Substitutions in a minibinder against Cu-Zn superoxide dismutase

An aspartate flanked by two more aspartates marks the modelled binding site on the target, Cu-Zn superoxide dismutase from Hyphomicrobiales. All structures and binding outcomes here are a model's predictions about the interface, not measurements.

The target sequence is MRLLAIAACALMASPALAQDVSENSAFSGPITGKDGTIGEAHLTDTPNGVLVQVVINEGALKPGEHALHFHETGDCSDAPDFKKSGGHYNPTDAKHGIMTEGGMHAGDMPNFEVVDGQATNIDVFNTRVRFNEGDAPLMDDDGSALMIHAGADDYTSQPSGDAGSRVGCMVIDDERAQQ

The starting 94-residue minibinder is GLSKEEIEKVKKASKKRLGDYKRFIKVAEKLIKEYKLPQKAKDHLKEMKKYYKKLKDLYEAGNYEEDLKKIISAMKNHKYHHKKLKEHANDYGP

Predicted complex (target, then binder):
């Protein structure tokens, strides 16, 4: 009886631990605009930060530069305004902007360009966030959102870089990542 | 009952949420001051602090299986009041 109980416990523990580790490093989802899906993003948690890969469908956004930020709350349910996602993700109480002394928000990232007649593919690496670690976890209790704005971030204006309205929103949430 | 692994997951989740709630309370205090949010927002902050303290006490007590319902309730209540507070601030952030 003792040998059978020991063997059963060891066998039941191993597979669950392996699966939990492998499921925590990737997240993908649709980016929602006012009239439906405008693209998708793929996030990878790494020891050095989060790799953000964005695909925007041809014609989904006006040509020109657009701001890209993380926002504080994983709630994109109120298209077209997307106010429920809150402000820029800033748990470290920094100022806005890549060019600002005392910046930047953990959620601040470079602009990207949409070219007429083409799909958009961009990679951004954010060293200030992780999925579940550090002072700026994206998958905290209220989650976060990847937000695309109508205009460009000027990298200095407080509080938002004067980027304009919100035109694309993707929920980043631990529970939705595993769907 | 809960396995040893399930109890450890509850303990780890509770610790993670305490970190989240501590940061959320700090941000909420700044939002209320900066934007002079109404008394309803201040009342929600008071409840957030209450449920943060309840979760902290449950975490330190270490009775995760017996207290599982109370732990979940503290998390849900903190989350509810945080959401309600943020509704007062949604028009202000970047």
């Amino acid at each position: 009886m003792r040998l059978l109980a020991i063997a059963a416990c060891a066998l039941m523990a191993s597979p669950a631990l392996a699966q939990d580790v492998s499921e925590n490093s990737a997240f993908s989802g649709p980016i929602t605009g006012k009239d439906g899906t405008i693209g998708e993003a793929h996030l990878t948690d790494t020891p050095n930060g989060v790799l953000v890969q964005v695909v925007i469908n041809e014609g989904a956004l006006k040509p020109g530069e657009h701001a890209l930020h993380f926002h504080e709350t994983g709630d994109c349910s109120d298209a077209p305004d997307f106010k429920k996602s809150g402000g820029h993700y800033n748990p470290t109480d920094a100022k806005h902007g890549i060019m600002t002394e005392g910046g930047m928000h953990a959620g601040d990232m470079p602009n990207f360009e949409v070219v007429d007649g083409q799909a958009t593919n961009i990679d951004v690496f954010n060293t200030r966030v992780r999925f579940n670690e550090g002072d700026a976890p994206l998958m905290d209790d209220d989650g976060s959102a990847l937000m695309i704005h109508a205009g460009a971030d000027d990298y200095t204006s407080q509080p938002s870089g004067d980027a304009g309205s919100r035109v694309g929103c993707m929920v980043i949430d631990d529970e939705r990542a595993q769907q | 009952g809960l396995s040893k692994e399930e109890i450890e997951k509850v303990k780890k989740a509770s610790k993670k949420r305490l970190g989240d709630y501590k940061r959320f309370i700090k941000v909420a205090e700044k939002l209320i001051k900066e934007y002079k949010l109404p008394q309803k927002a201040k009342d929600h902050l008071k409840e957030m602090k209450k449920y943060y303290k309840k979760l902290k006490d449950l975490y330190e007590a270490g009775n995760y299986e017996e207290d599982l319902k109370k732990i979940i309730s503290a998390m849900k209540n903190h989350k509810y009041h945080h959401k309600k507070l943020k509704e007062h601030a949604n028009d202000y952030g970047p």

The binder's first helix lies against that acidic loop, target Asp140, Asp141 and Asp142, while its third helix and tail reach neighbouring surfaces. Every substitution is in the binder, and each mutant is compared with its parent, the best design so far.

What does Tyr21Pro + Phe24Gln do in the first helix? Predicted binding is much weaker. In the parent, Tyr21 hydrogen-bonds to target Asp141 and Phe24 lies across all three aspartates, but the mutant cannot be placed reliably. Proline may distort the helix, although both aromatic rings also go at once.

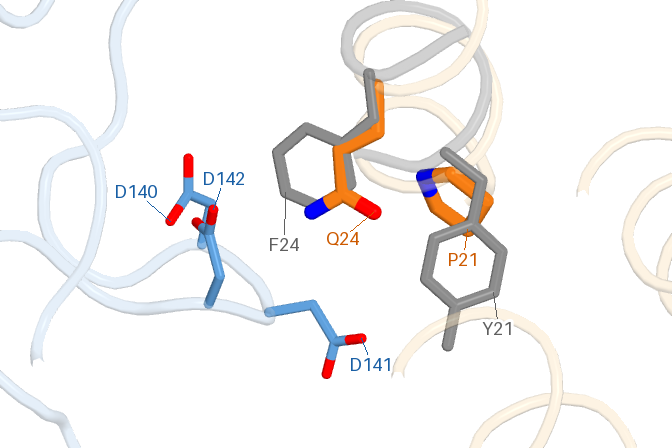
Tyr21Pro + Phe24Gln is overlaid on the parent's pose, with old side chains gray, new ones orange, and target Asp140, Asp141 and Asp142 blue. Each close-up shows one of several predicted models, with close polar atoms joined by dashes; the discussion ignores those that don't recur across predictions.

How does Lys16Arg, in the same helix, fare? It is predicted to be harmful. Lys16 hydrogen-bonds to target Asn132 and the backbone of target Met139, whereas arginine yields no dependable pose. The charge is the same, so the larger tip may fit poorly.

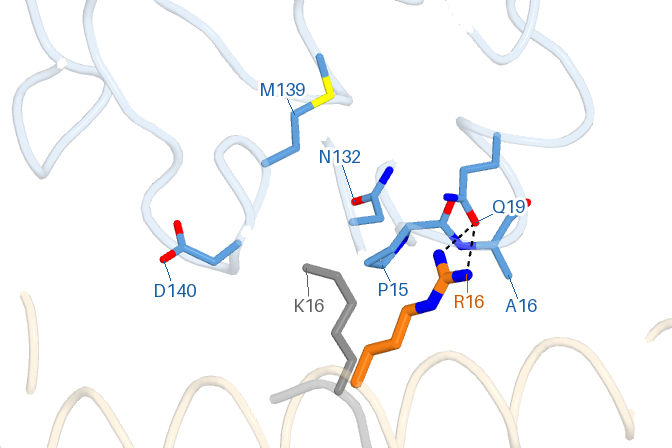
Lys16Arg is shown with target Asn132 and Met139.

What about Lys30Arg + Asn90Tyr? Predicted binding is much stronger, and this mutant becomes the parent. In a shifted pose, Arg30 keeps the salt bridge to target Asp93 and adds a hydrogen bond to the backbone of target Asn90. On the third helix, Tyr90 rests against target Lys83 and Lys84, which asparagine only grazed. Either substitution, or both, could be responsible.

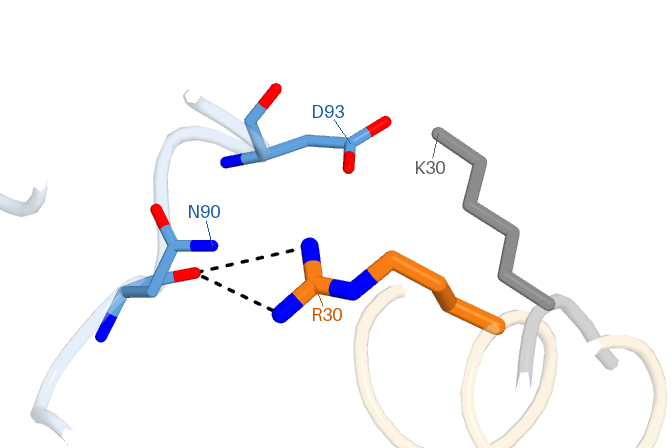
Lys30Arg appears beside target Asn90 and Asp93.

What follows from Arg23Leu? The mutant is far less likely to bind, by the model. Arg23, in the first helix, leans on target Pro137, and leucine leaves the pose uncertain. That modest contact hardly explains so large a loss.

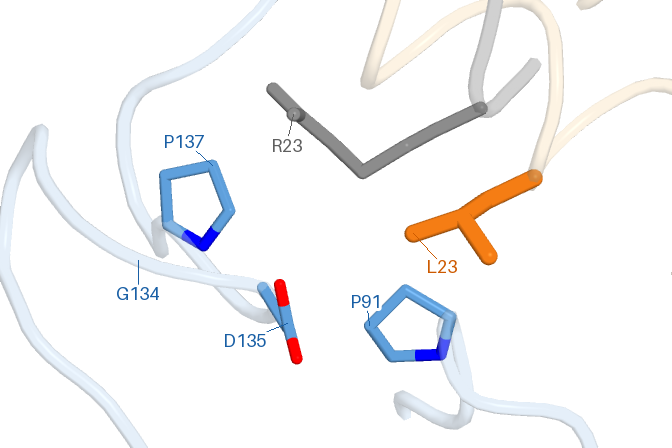
Arg23Leu is shown near target Asp135 and Pro137.

And Lys9Arg + Arg23Ala? Predicted binding is greatly reduced. The parent's Lys9, early in the first helix, forms a salt bridge with target Asp20, but the mutant has no trustworthy placement. Given the leucine result, losing Arg23 is the likelier cause.

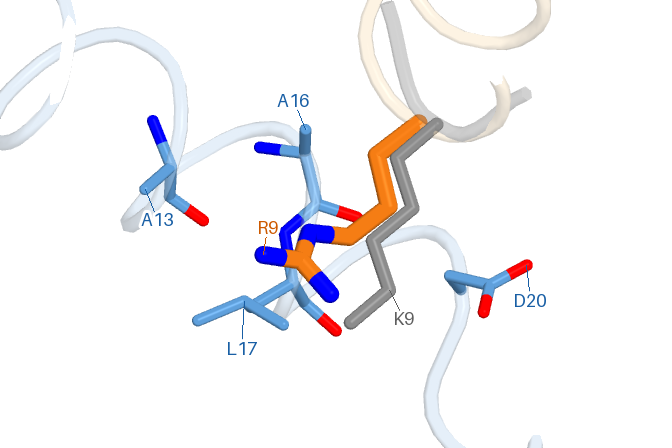
Lys9Arg is overlaid on the parent's pose near target Leu17 and Asp20.

How does Lys9Glu + Ala13Thr compare? Predicted binding is essentially unchanged, and the parent stays. The pose moves, the bridge to target Asp20 disappears, and Thr13 meets target Ala7. The bridge seems dispensable, unless the new contact compensates.

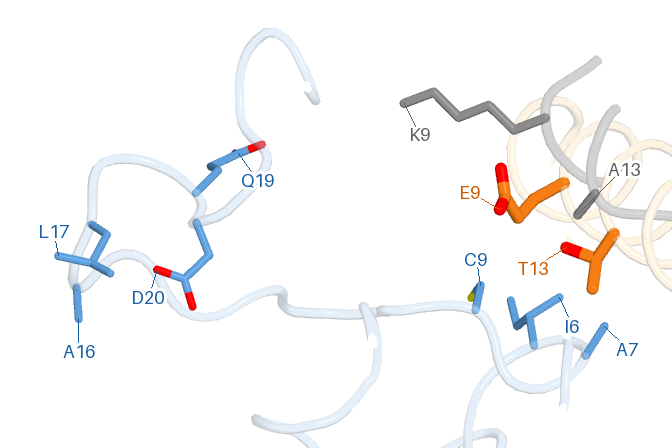
Lys9Glu + Ala13Thr appears with target Ala7 and Asp20.

What is the effect of Arg17Lys + Lys86Tyr? The pair is expected to reduce affinity sharply. Arg17 in the first helix forms a salt bridge with target Asp141, while Lys86 in the third pairs with target Asp142 and hydrogen-bonds to target Thr73. No reliable pose remains, perhaps because both links to the acidic loop are disturbed.

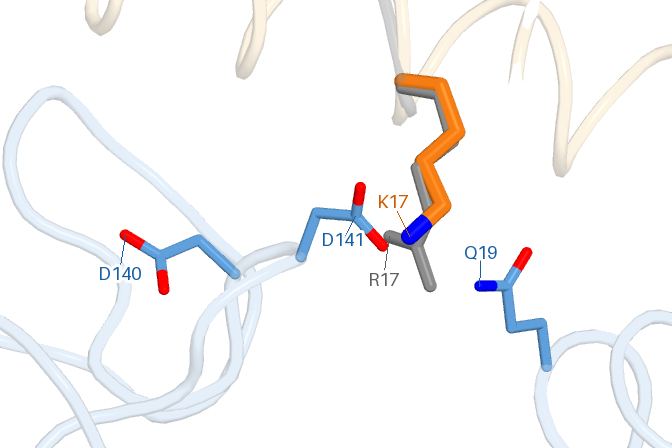
Arg17Lys is overlaid on the parent's pose by target Asp140 and Asp141.

What does Tyr21Gln do alone? It is predicted to be very harmful. Tyrosine both lies against target Asp141 and hydrogen-bonds to it, and with glutamine the binder's position becomes uncertain. Glutamine can also donate hydrogen bonds, so the ring's reach and shape probably matter.

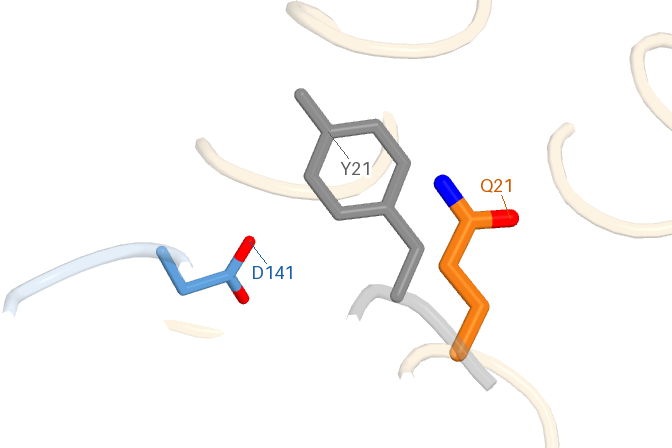
Tyr21Gln is shown with target Asp141.

How does Asp20Arg fare in the first helix? Predicted binding is far weaker. The binder's Asp20 sits against target Asp140 and Asp141 and hydrogen-bonds to the latter's backbone. Arginine gives no convincing pose despite its complementary charge, suggesting that a short hydrogen-bond acceptor suits this spot.

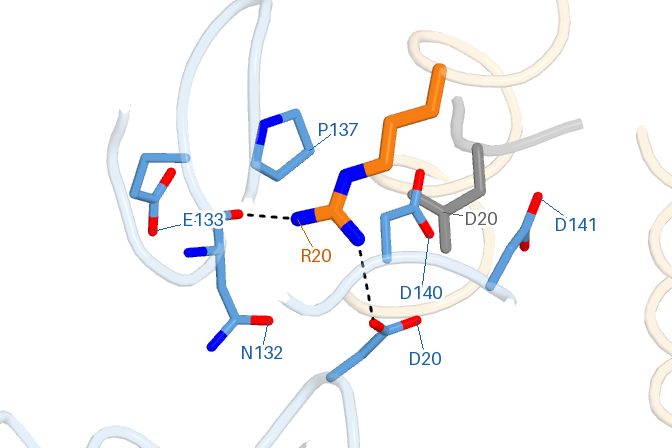
Asp20Arg appears near target Asp140 and Asp141.

What about Lys79Asn, in the third helix? Predicted binding is greatly reduced. Lys79 only brushes target Asp141, yet the mutant cannot be placed with confidence. The contacts do not explain this, though longer-range attraction to the acidic loop might.

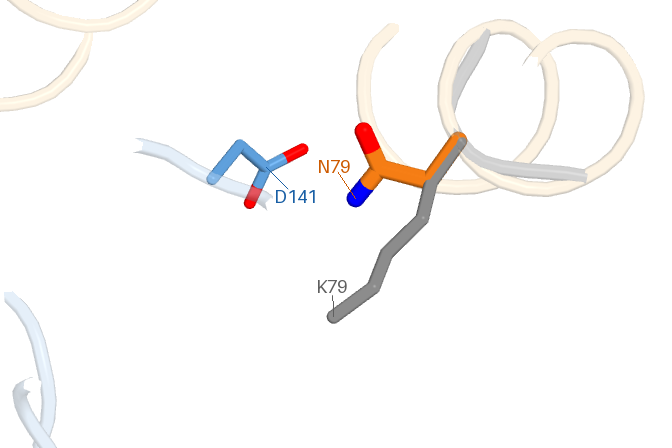
Lys79Asn is overlaid on the parent's pose near target Asp141.

What comes of Phe24His + Ile72Glu? Together they are predicted to be harmless, but they are not kept. His24 hydrogen-bonds to target Asp140 and Asp142, and Glu72 on the third helix reaches target Leu17. The shifted binder also gains contact with target Pro15 and Ala18 but loses the hydrogen bond from its Tyr21, so gains and losses may cancel.

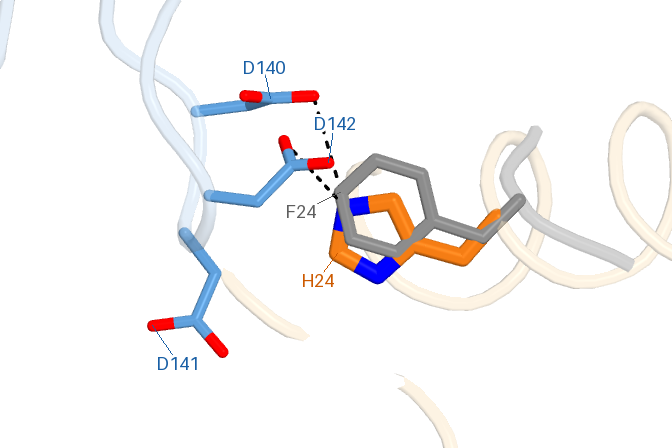
Phe24His is shown with target Asp140, Asp141 and Asp142.

What does Leu31Lys do? It is expected to enhance affinity greatly and is carried forward. Leucine at this first-helix position has no lasting target contact, whereas lysine forms a salt bridge with target Glu72. That pairing apparently outweighs the accompanying loss of the bridge from binder Lys9.

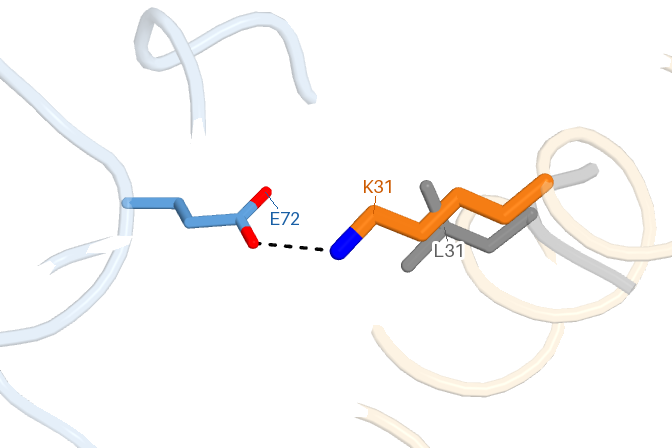
Leu31Lys appears beside target Glu72.

How does Phe24His + Arg30Lys compare with this parent? Predicted binding is weaker. His24 again hydrogen-bonds to the acidic loop as the pose shifts and binder Tyr21 loses its hydrogen bond. Lys30 still pairs with target Asp93 but no longer bonds to the backbone of target Asn90. Since histidine is tolerated in the earlier pair, suspicion falls on Lys30, though neither is tested alone.

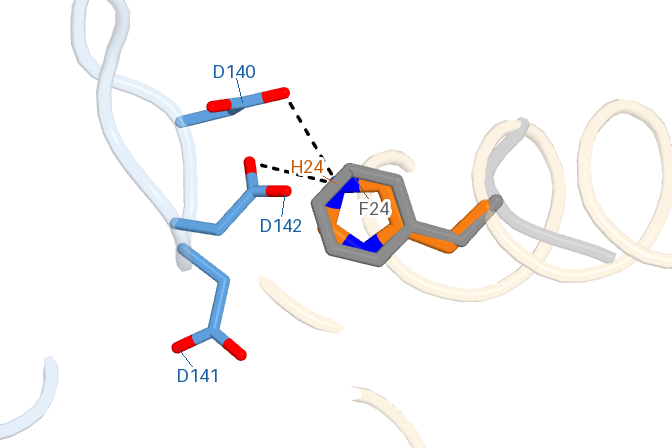
Phe24His is drawn against target Asp140, Asp141 and Asp142.

And Asp20Tyr + Pro94Asp? This mutant is much less likely to bind, by the model. Tyr20 lacks the backbone bond to target Asp141. At the binder's tail, Pro94 nestles among target His88, His105, Pro159 and Ser160, and aspartate trades that fit for a salt bridge to target Arg166. Binder Lys16 also loses its hydrogen bonds as the pose moves, so the cost may have several sources.

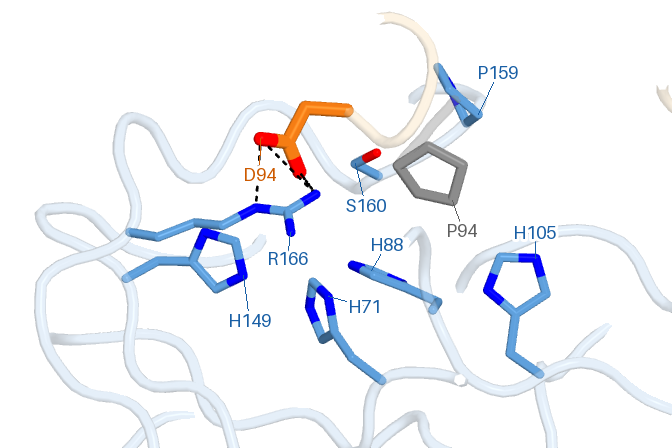
Pro94Asp is shown among target His88, His105, Pro159, Ser160 and Arg166.

What happens with Asp20Ser + Leu68Phe? The combination is predicted to be very harmful. In an altered pose, Ser20 merely skims target Asp140, while Phe68 on the third helix meets target Ala7. Losing Asp20's backbone hydrogen bond is a plausible cause, consistent with the other substitutions there.

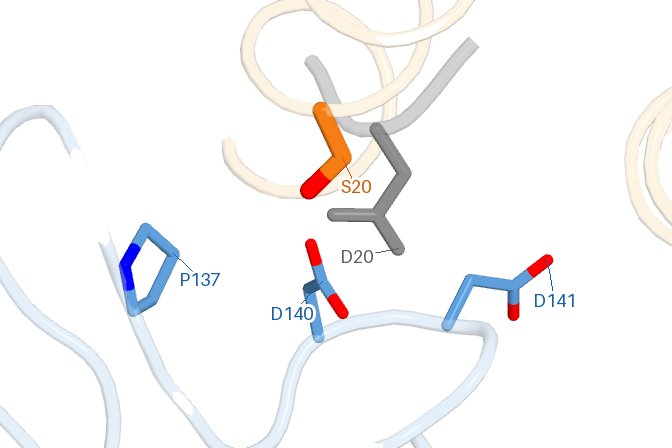
Asp20Ser appears with target Pro137, Asp140 and Asp141.

How does Arg17Tyr + Tyr21Phe fare? Predicted binding is much weaker. Tyr17 touches target Asp141 but cannot form a salt bridge, and Phe21 lacks the hydroxyl that bonds to it. The binder shifts and its Lys16 loses its hydrogen bonds too. Aromatic bulk alone seems insufficient for this aspartate.

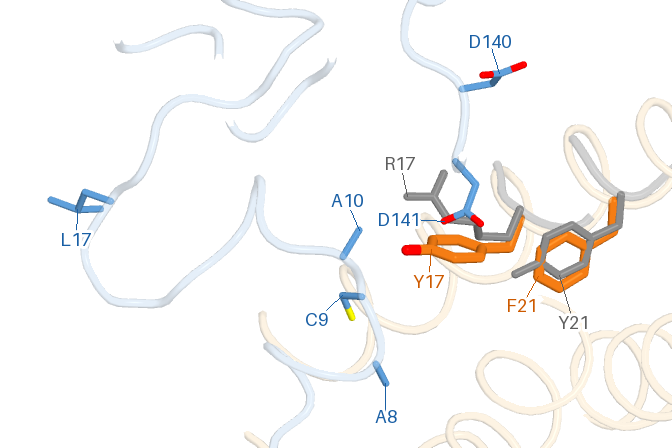
Arg17Tyr + Tyr21Phe is shown near target Asp140 and Asp141.

What follows from Val10Met + Ile72Tyr? Predicted binding is about the same, so the parent stays. The old side chains, on the first and third helices, scarcely reach the target, and both new ones settle against target Leu17 as the pose changes. Extra hydrophobic contact here appears to add little.

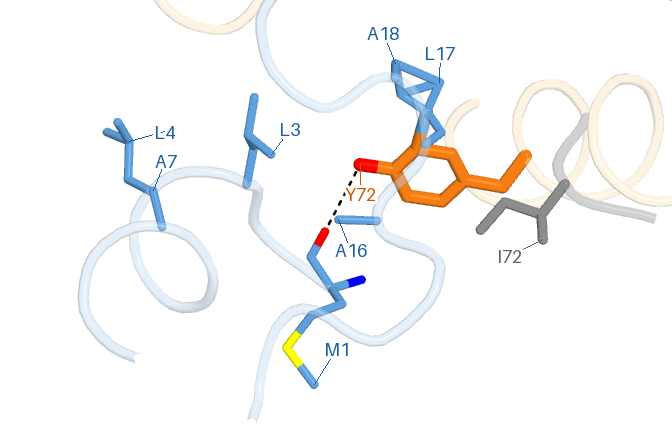
Ile72Tyr appears near target Ala7 and Leu17.

What about Ala13Leu + Val27Met, in the first helix? Predicted binding is improved, and both are kept. Met27 lies against target Glu72 and Pro91, which the shorter valine hardly reaches, and the shifted pose brings binder Pro94 against target Gly87. Leu13 makes no consistent contact, so methionine is the likelier contributor, though it is not tested alone.

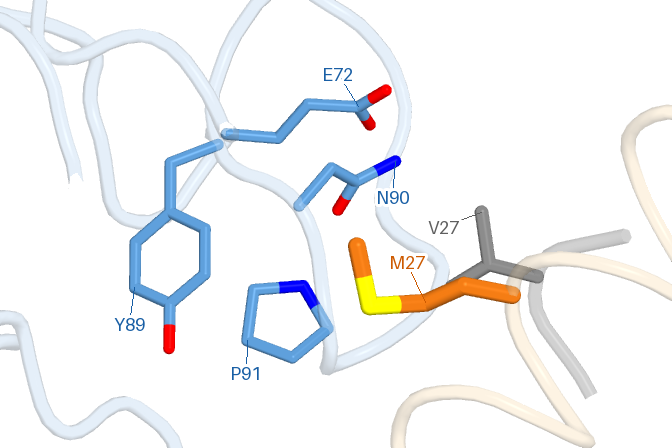
Val27Met is shown with target Glu72 and Pro91.

The best design overall carries Ala13Leu + Val27Met + Lys30Arg + Leu31Lys + Asn90Tyr, and its predicted binding is much stronger than the starting design's.

Its sequence is GLSKEEIEKVKKLSKKRLGDYKRFIKMAERKIKEYKLPQKAKDHLKEMKKYYKKLKDLYEAGNYEEDLKKIISAMKNHKYHHKKLKEHAYDYGP

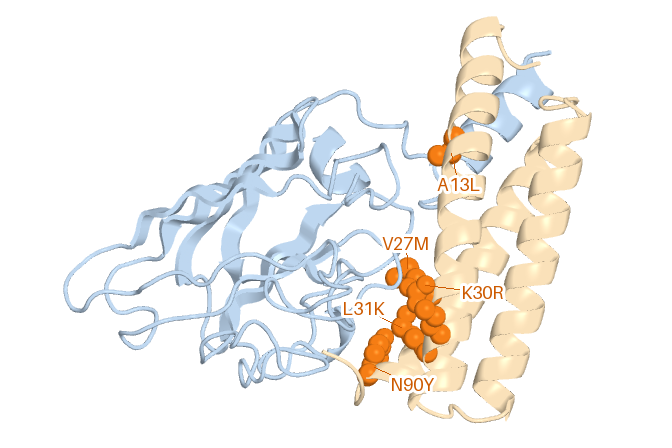
The final complex shows the target pale blue and the binder pale orange, with side chains that differ from the start as orange spheres.

What does this target want from a binder? At the acidic loop, the predictions favor a positive Arg17, a hydroxyl-bearing Tyr21, a ring at position 24 and a short Asp20 that bonds to the target backbone, supported by binder Lys16, Arg23, Lys79 and probably Lys86. Further along, they favor long side chains: Lys31 pairing with target Glu72 and, less certainly, Met27 against target Pro91, Arg30 at target Asp93 and Tyr90 against target Lys83 and Lys84. Binder Pro94 fits beside target His88 and appears worth keeping.

The predictions argue against replacing binder Asp20, Tyr21 or Arg23, removing positive charge near the acidic loop, or treating lysine and arginine as interchangeable. Extra contact with the target's hydrophobic N-terminal stretch brings no evident predicted gain.